How does a small helical protein get a grip on a surface that is both oily and charged? The target here, a DUF2384 domain-containing protein from Deferribacterales, presents hydrophobic side chains along its helices and a neighboring loop, with lysines and glutamates close by. A binder has to cover nonpolar surface without stranding those charges away from water or a partner.

Target sequence: MLANREEFLPEHIDPKKLNHVALKSFFNICEKWGIKSYKDQMTLLGLTSKSTFYEWKKNLQGNLSKDTLERISYILGIYKALQILLPYSANEWIKTKNPIFDDRTPLEIMLKGRVADLYIIKRYLDAERGSLYD

Starting minibinder, 79 residues: DLIEEVKRMLKVVKKVGIDSPEARFLMIALNIALFEIEDDDDDDDDDDDDVRDLLKQARKLFKKFAKNNPEAIEEFLRQ

The binder meets the target mainly through its second and third helices. Each variant is made from the parent, the best design so far, and replaces it only by outperforming it. All structures and binding outcomes here are computer predictions, with nothing measured in a lab.

What does Ile32Met do? In the binder's second helix, Ile32 nestles among target residues Leu18, Val21, Ala22 and Leu76.

Prediction: The variant comes out far behind, with no reliable bound arrangement. This hydrophobic hollow probably suits compact, branched isoleucine better than a longer side chain.

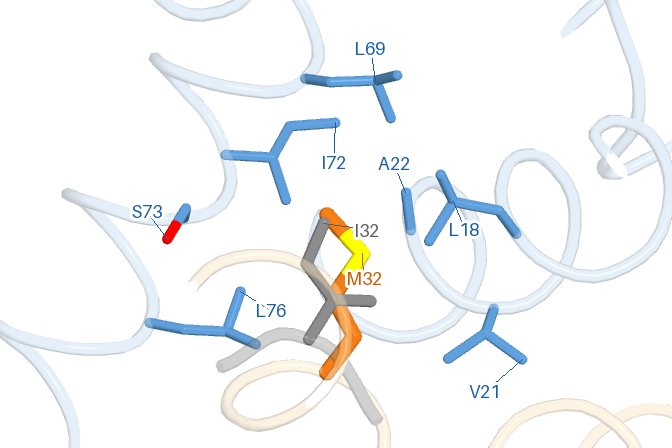
Ile32Met near target Leu18, Val21, Ala22 and Leu76, with the old side chain gray, the new one orange and target residues blue. Throughout, dashed lines are the polar contacts of just the one model drawn; the text follows the consensus of the predictions, so the two can differ.

How does Asn31Gln fare? Asn31, also in the second helix, hydrogen-bonds to the target's Ser73.

Prediction: Predicted affinity increases, and this becomes the parent. Gln31 trades the hydrogen bond for light contact with target Ser73, Leu76 and Lys122, while binder Asp47 settles against target Lys24. The extra methylene may let the amide sit more comfortably, though such faint contacts explain little.

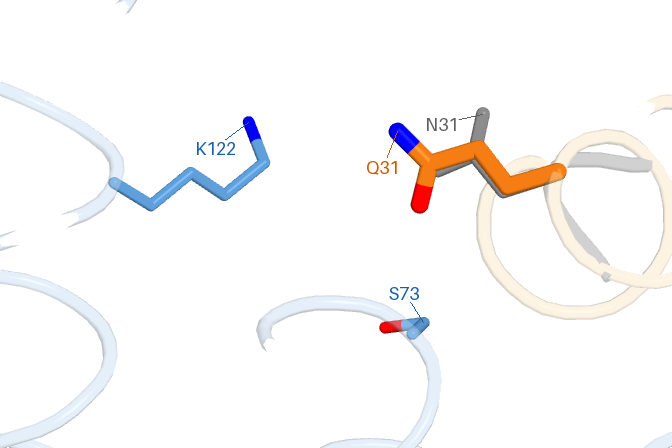
Asn31Gln with target Ser73 and Lys122.

What about Asp53Met + Leu61Phe, in the third helix? Asp53 forms a salt bridge with target Lys17, and Leu61 rests against target Phe8 and Ile13.

Prediction: Predicted affinity is much lower. Met53 still touches Lys17 but cannot pair with its charge, and Phe61 finds no lasting contact. Either loss could be responsible.

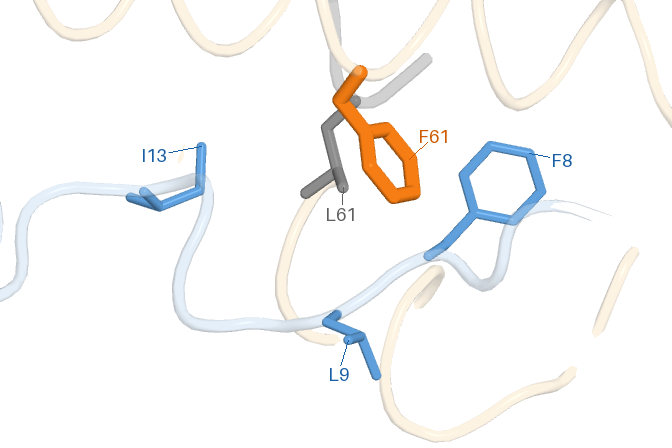
Leu61Phe with target Phe8, Leu9 and Ile13.

What happens with Asp39Asn + Gln57Pro? Asp39, in a binder loop, has no regular partner. Gln57, in the third helix, touches target Ile13 and hydrogen-bonds to the backbone of target Asp14.

Prediction: This pair falls far behind the parent. Asn39 grazes target Tyr79, and Pro57 meets target His12 and Ile13 without the hydrogen bond. Proline may also distort the helix, whose Asp47 and Asp50 lose contacts, but the mutations are not tested separately.

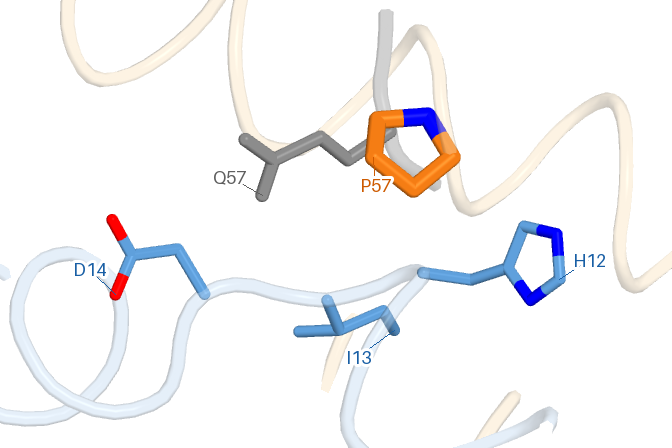
Gln57Pro with target His12, Ile13 and Asp14.

Does Leu61Ile make a difference? It replaces the leucine lying against target Phe8 and Ile13 with an isomer.

Prediction: Predicted affinity decreases. Ile61 touches target Glu11, His12 and Ile13 but leaves Phe8, and binder Asp44 loses its salt bridge to target Lys24. Branching closer to the backbone seems to spoil the fit despite similar hydrophobicity.

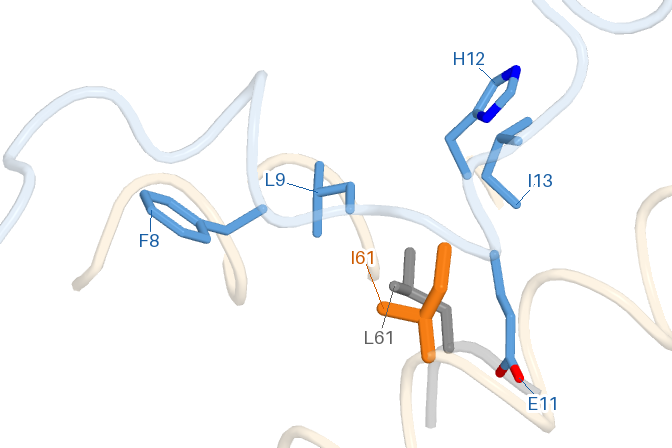
Leu61Ile with target Phe8, Glu11, His12 and Ile13.

What comes of Ala58Phe? The small Ala58, in the third helix, only brushes target Ile13.

Prediction: Predicted affinity decreases sharply. The ring does press against Ile13, but binder Phe25 and Ala29 lose that same residue, and binder Leu54 loses target Val21. The added bulk apparently displaces existing packing.

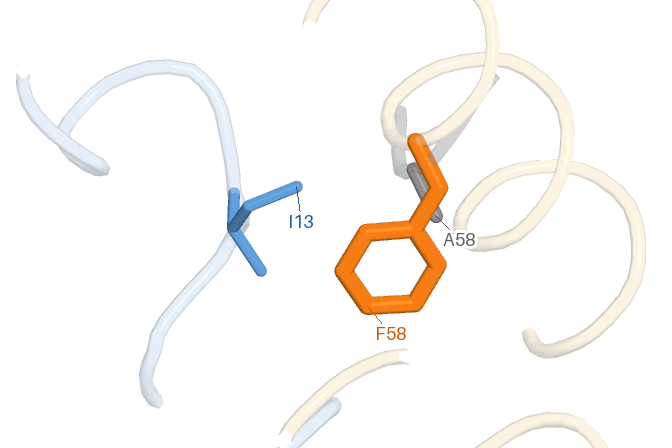
Ala58Phe beside target Ile13.

How does the charge reversal Glu22Arg play out? Glu22, in the second helix, leans on target Phe8.

Prediction: The variant lands far behind. Arg22 retains Phe8, but binder Ala29 loses target Ile13, and binder Lys14 ends up near the like-charged target Lys122. With target Arg5 also in the vicinity of position 22, charge repulsion is a plausible cause.

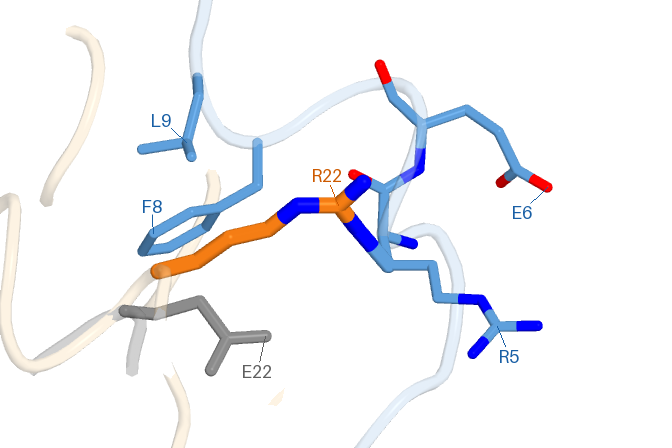
Glu22Arg with target Arg5, Glu6, Phe8 and Leu9.

What does a hydroxyl change in Phe35Tyr? From the second helix, Phe35 contacts target Ser25, Ile29, Leu76 and Tyr79.

Prediction: Predicted affinity is lower. Tyr35 keeps those neighbors, and both it and binder Asp39 gain hydrogen bonds to target Asn28. These may not repay the cost of stripping water from a hydroxyl in a largely nonpolar site.

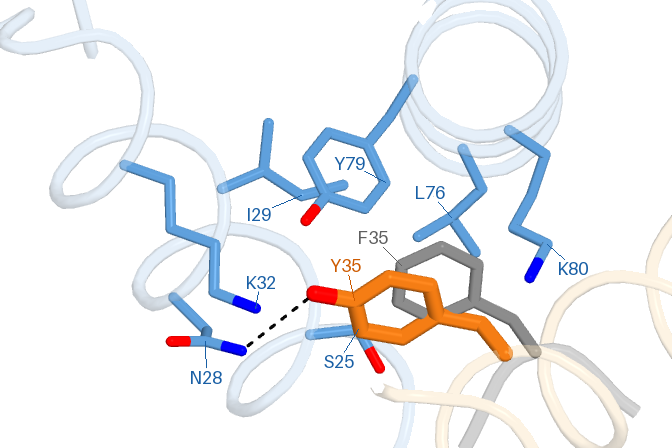
Phe35Tyr with target Ser25, Asn28, Ile29, Leu76 and Tyr79.

Where does Asp53Pro lead? The parent's Asp53 pairs with the charge of target Lys17.

Prediction: It comes out behind. Pro53 has no persistent contact, and binder Glu36 and Asp47 lose hydrogen bonds to target Ser25 and His20, respectively. The missing salt bridge and proline's strain on a helix could both contribute.

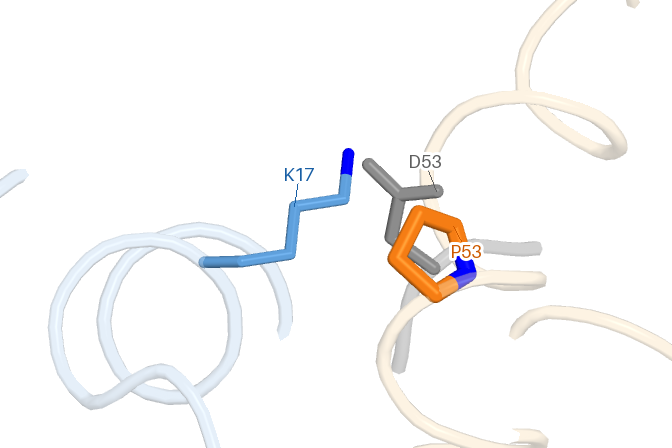
Asp53Pro beside target Lys17.

How does the interface respond to Leu61Trp? Leu61 sits against Phe8 and Ile13 in the target's loop.

Prediction: Predicted affinity is far lower. Trp61 gives up both partners and touches target Pro10 instead, suggesting that the broad indole cannot occupy leucine's niche.

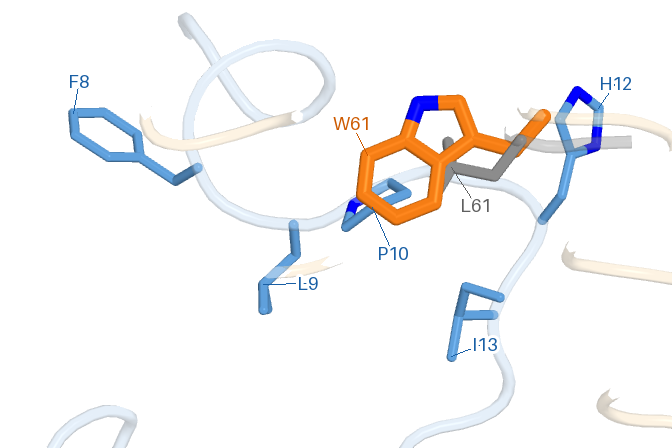
Leu61Trp with target Phe8, Pro10 and Ile13.

What is the effect of Ile28Thr + Asp50Met? Ile28, in the second helix, contacts target Leu69, Glu70 and Ser73. Asp50, in the third, lies against target Lys17.

Prediction: The pair comes out ahead, and both mutations enter the parent. Thr28 keeps Leu69 and Ser73, while Met50 spans target Lys17, His20 and Val21. Methionine may cover more nonpolar surface, and threonine may suit its partly polar surroundings, but neither can be credited alone.

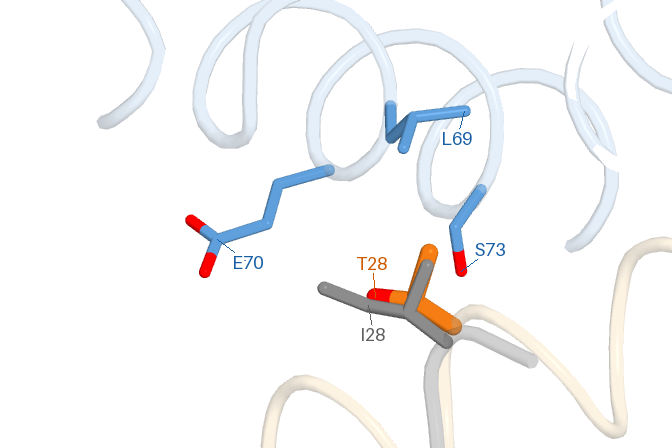
Ile28Thr with target Leu69, Glu70 and Ser73.

What follows from Arg24Asn? Arg24, in the binder's second helix, makes a salt bridge with target Glu70.

Prediction: Predicted affinity decreases. Asn24 holds no stable contact, and binder Lys64 loses its hydrogen bond to target His12. A short, neutral amide probably cannot replace arginine's reach and charge.

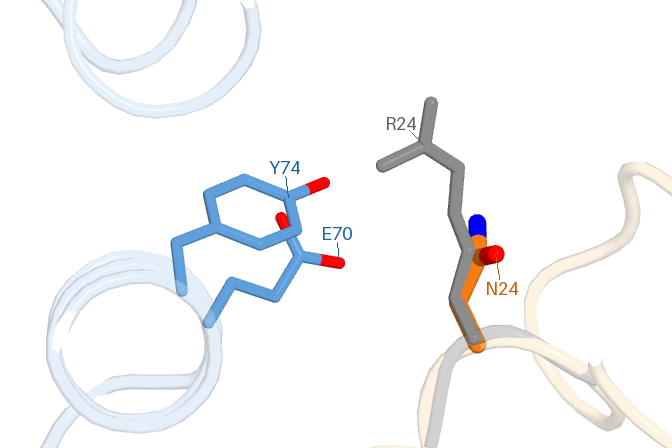
Arg24Asn with target Glu70 and Tyr74.

And Arg24Ile + Lys67Tyr? Both original residues form salt bridges: Arg24 with target Glu70, and Lys67, in the third helix, with target Glu6.

Prediction: The variant comes out far behind. Ile24 touches Glu70 without balancing its charge, Tyr67 disengages, and several second-helix contacts disappear. Removing positive partners for both glutamates is a likely cause, though each mutation's share is unknown.

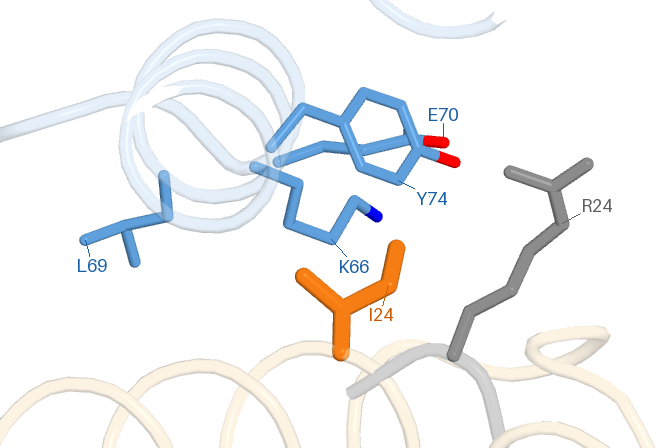
Arg24Ile with target Lys66, Leu69, Glu70 and Tyr74.

What does the shorter acid in Glu36Asp do? Glu36, in the second helix, touches target Val21, pairs with target Lys24 and hydrogen-bonds to target Ser25.

Prediction: Predicted affinity is essentially unchanged, so the parent keeps Glu36. Asp36 retains only Val21. The lost polar contacts may be dispensable because other binder acids, such as Asp47, lie near Lys24.

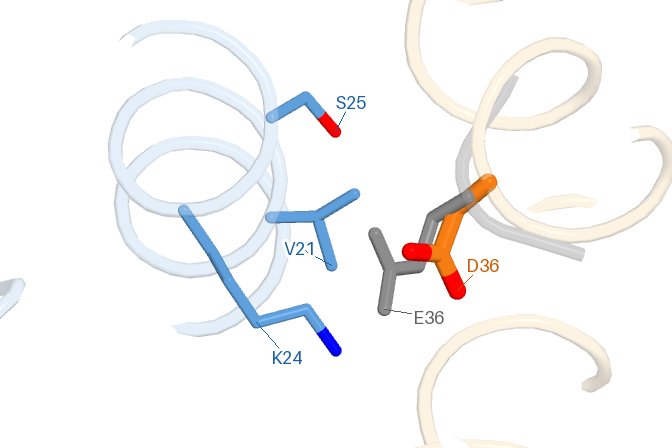
Glu36Asp with target Val21, Lys24 and Ser25.

How does Ala29Glu + Asp47Ala compare? Ala29, in the second helix, skims target Ile13 and Leu18. Asp47, in the third, hydrogen-bonds to target His20 and forms a salt bridge with target Lys24.

Prediction: Predicted affinity is lower. Glu29 lies against Leu18, Ala47 just reaches target Lys17, and the binder shifts, its Phe25 leaving target Pro10 for Lys66 and Leu69. A charge beside hydrophobic residues, the loss of Asp47's polar contacts, or both could drive the move.

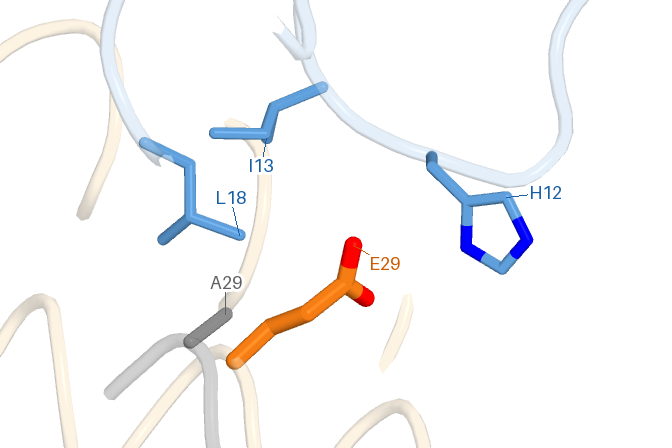
Ala29Glu with target His12, Ile13 and Leu18.

What does Ile32Tyr bring? Ile32 occupies the hollow lined by target Leu18, Val21, Ala22 and Leu76.

Prediction: It finishes far behind the parent. As with methionine, the binder cannot be placed on the target with confidence, which points to a site that is selective about size and shape.

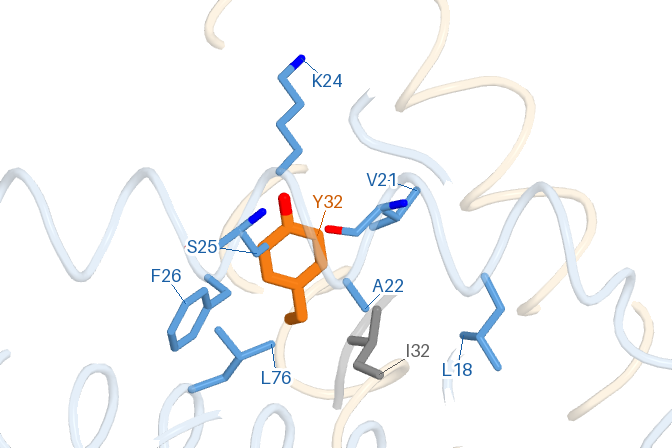
Ile32Tyr laid onto the parent's pose, with target Leu18, Val21, Ala22 and Leu76.

Where does Leu61Tyr stand? The parent's Leu61 still contacts target Phe8 and Ile13.

Prediction: Predicted affinity decreases steeply. Tyr61 makes only glancing contact with target His12 and Ile13, and binder Lys64 loses its hydrogen bond to His12. Every replacement tried here loses Phe8, so leucine's particular shape seems to matter.

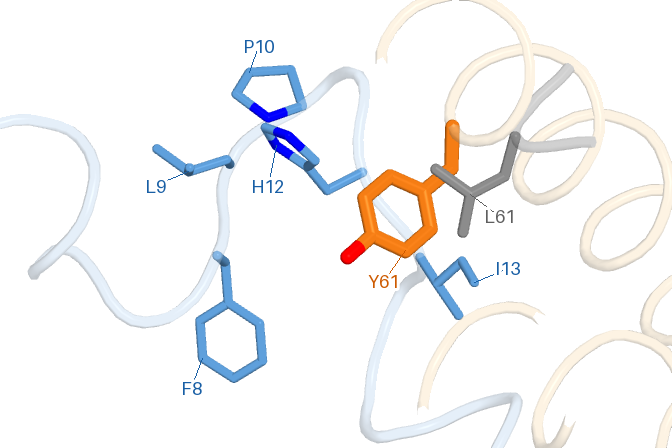
Leu61Tyr with target Phe8, His12 and Ile13.

Does Ser20Asp change anything? Ser20 sits in the loop before the binder's second helix and has no consistent contact with the target.

Prediction: Predicted affinity is higher, and the mutation is kept. Asp20 has no regular partner either, but binder Ile18 now meets target Tyr119, and target Leu18 gains binder Ala29 while losing Phe25. Aspartate might stabilize the start of the helix, though the contacts offer no direct explanation.

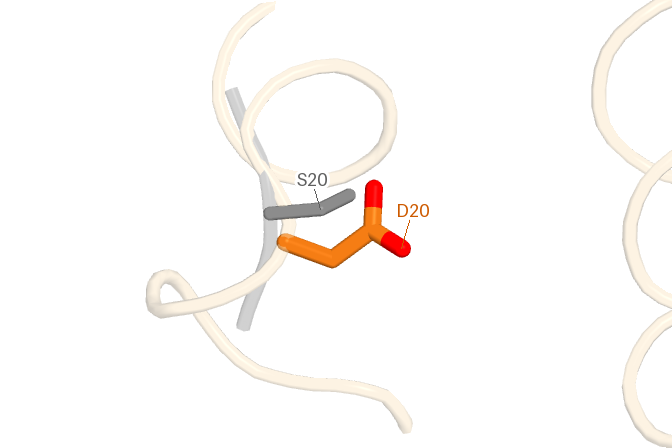
Ser20Asp, with no target residue close enough to draw.

The best design overall carries Ser20Asp + Ile28Thr + Asn31Gln + Asp50Met. It comes out far ahead of the starting design in the prediction, with a confidently modelled interface.

Its sequence: DLIEEVKRMLKVVKKVGIDDPEARFLMTALQIALFEIEDDDDDDDDDDDMVRDLLKQARKLFKKFAKNNPEAIEEFLRQ

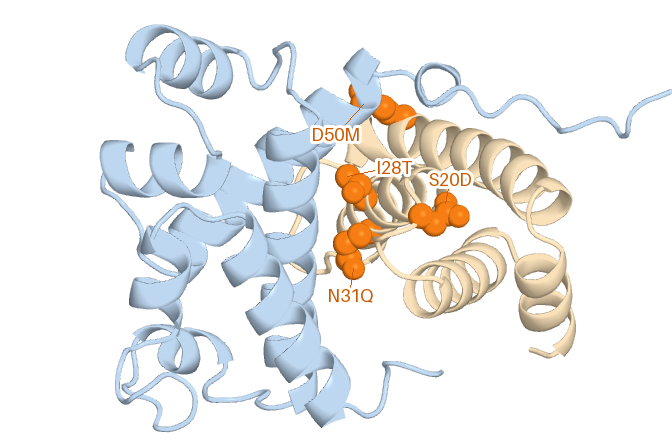
The whole final complex, with the target pale blue, the binder pale orange and the side chains that differ from the start as orange spheres.

For this target, the predictions favor a closely fitted hydrophobic core. On the binder, that means compact Ile32 in the hollow around target Leu18, Val21 and Leu76, Phe35 without a hydroxyl against target Ile29 and Tyr79, and Leu61 against target Phe8 and Ile13. Binder Phe25 and Leu54 extend this surface, though neither is varied, and position 58 does better as alanine than as phenylalanine.

Around the core, they favor complementary charges: binder Arg24 and Lys67 facing target Glu70 and Glu6, and binder Asp47 and Asp53 facing target Lys24 and Lys17. The evidence is cleanest for Arg24, since the others change only in pairs or to proline. Position 36 accepts either acid. The predicted gains come from glutamine at 31, aspartate at 20, and threonine at 28 together with methionine at 50.

The predictions discourage longer or bulkier side chains at binder position 32, aromatic rings at 58 or 61, isoleucine at 61, arginine at 22 and proline within the third helix. A new contact seems to be worth little here if it costs the packing already in place.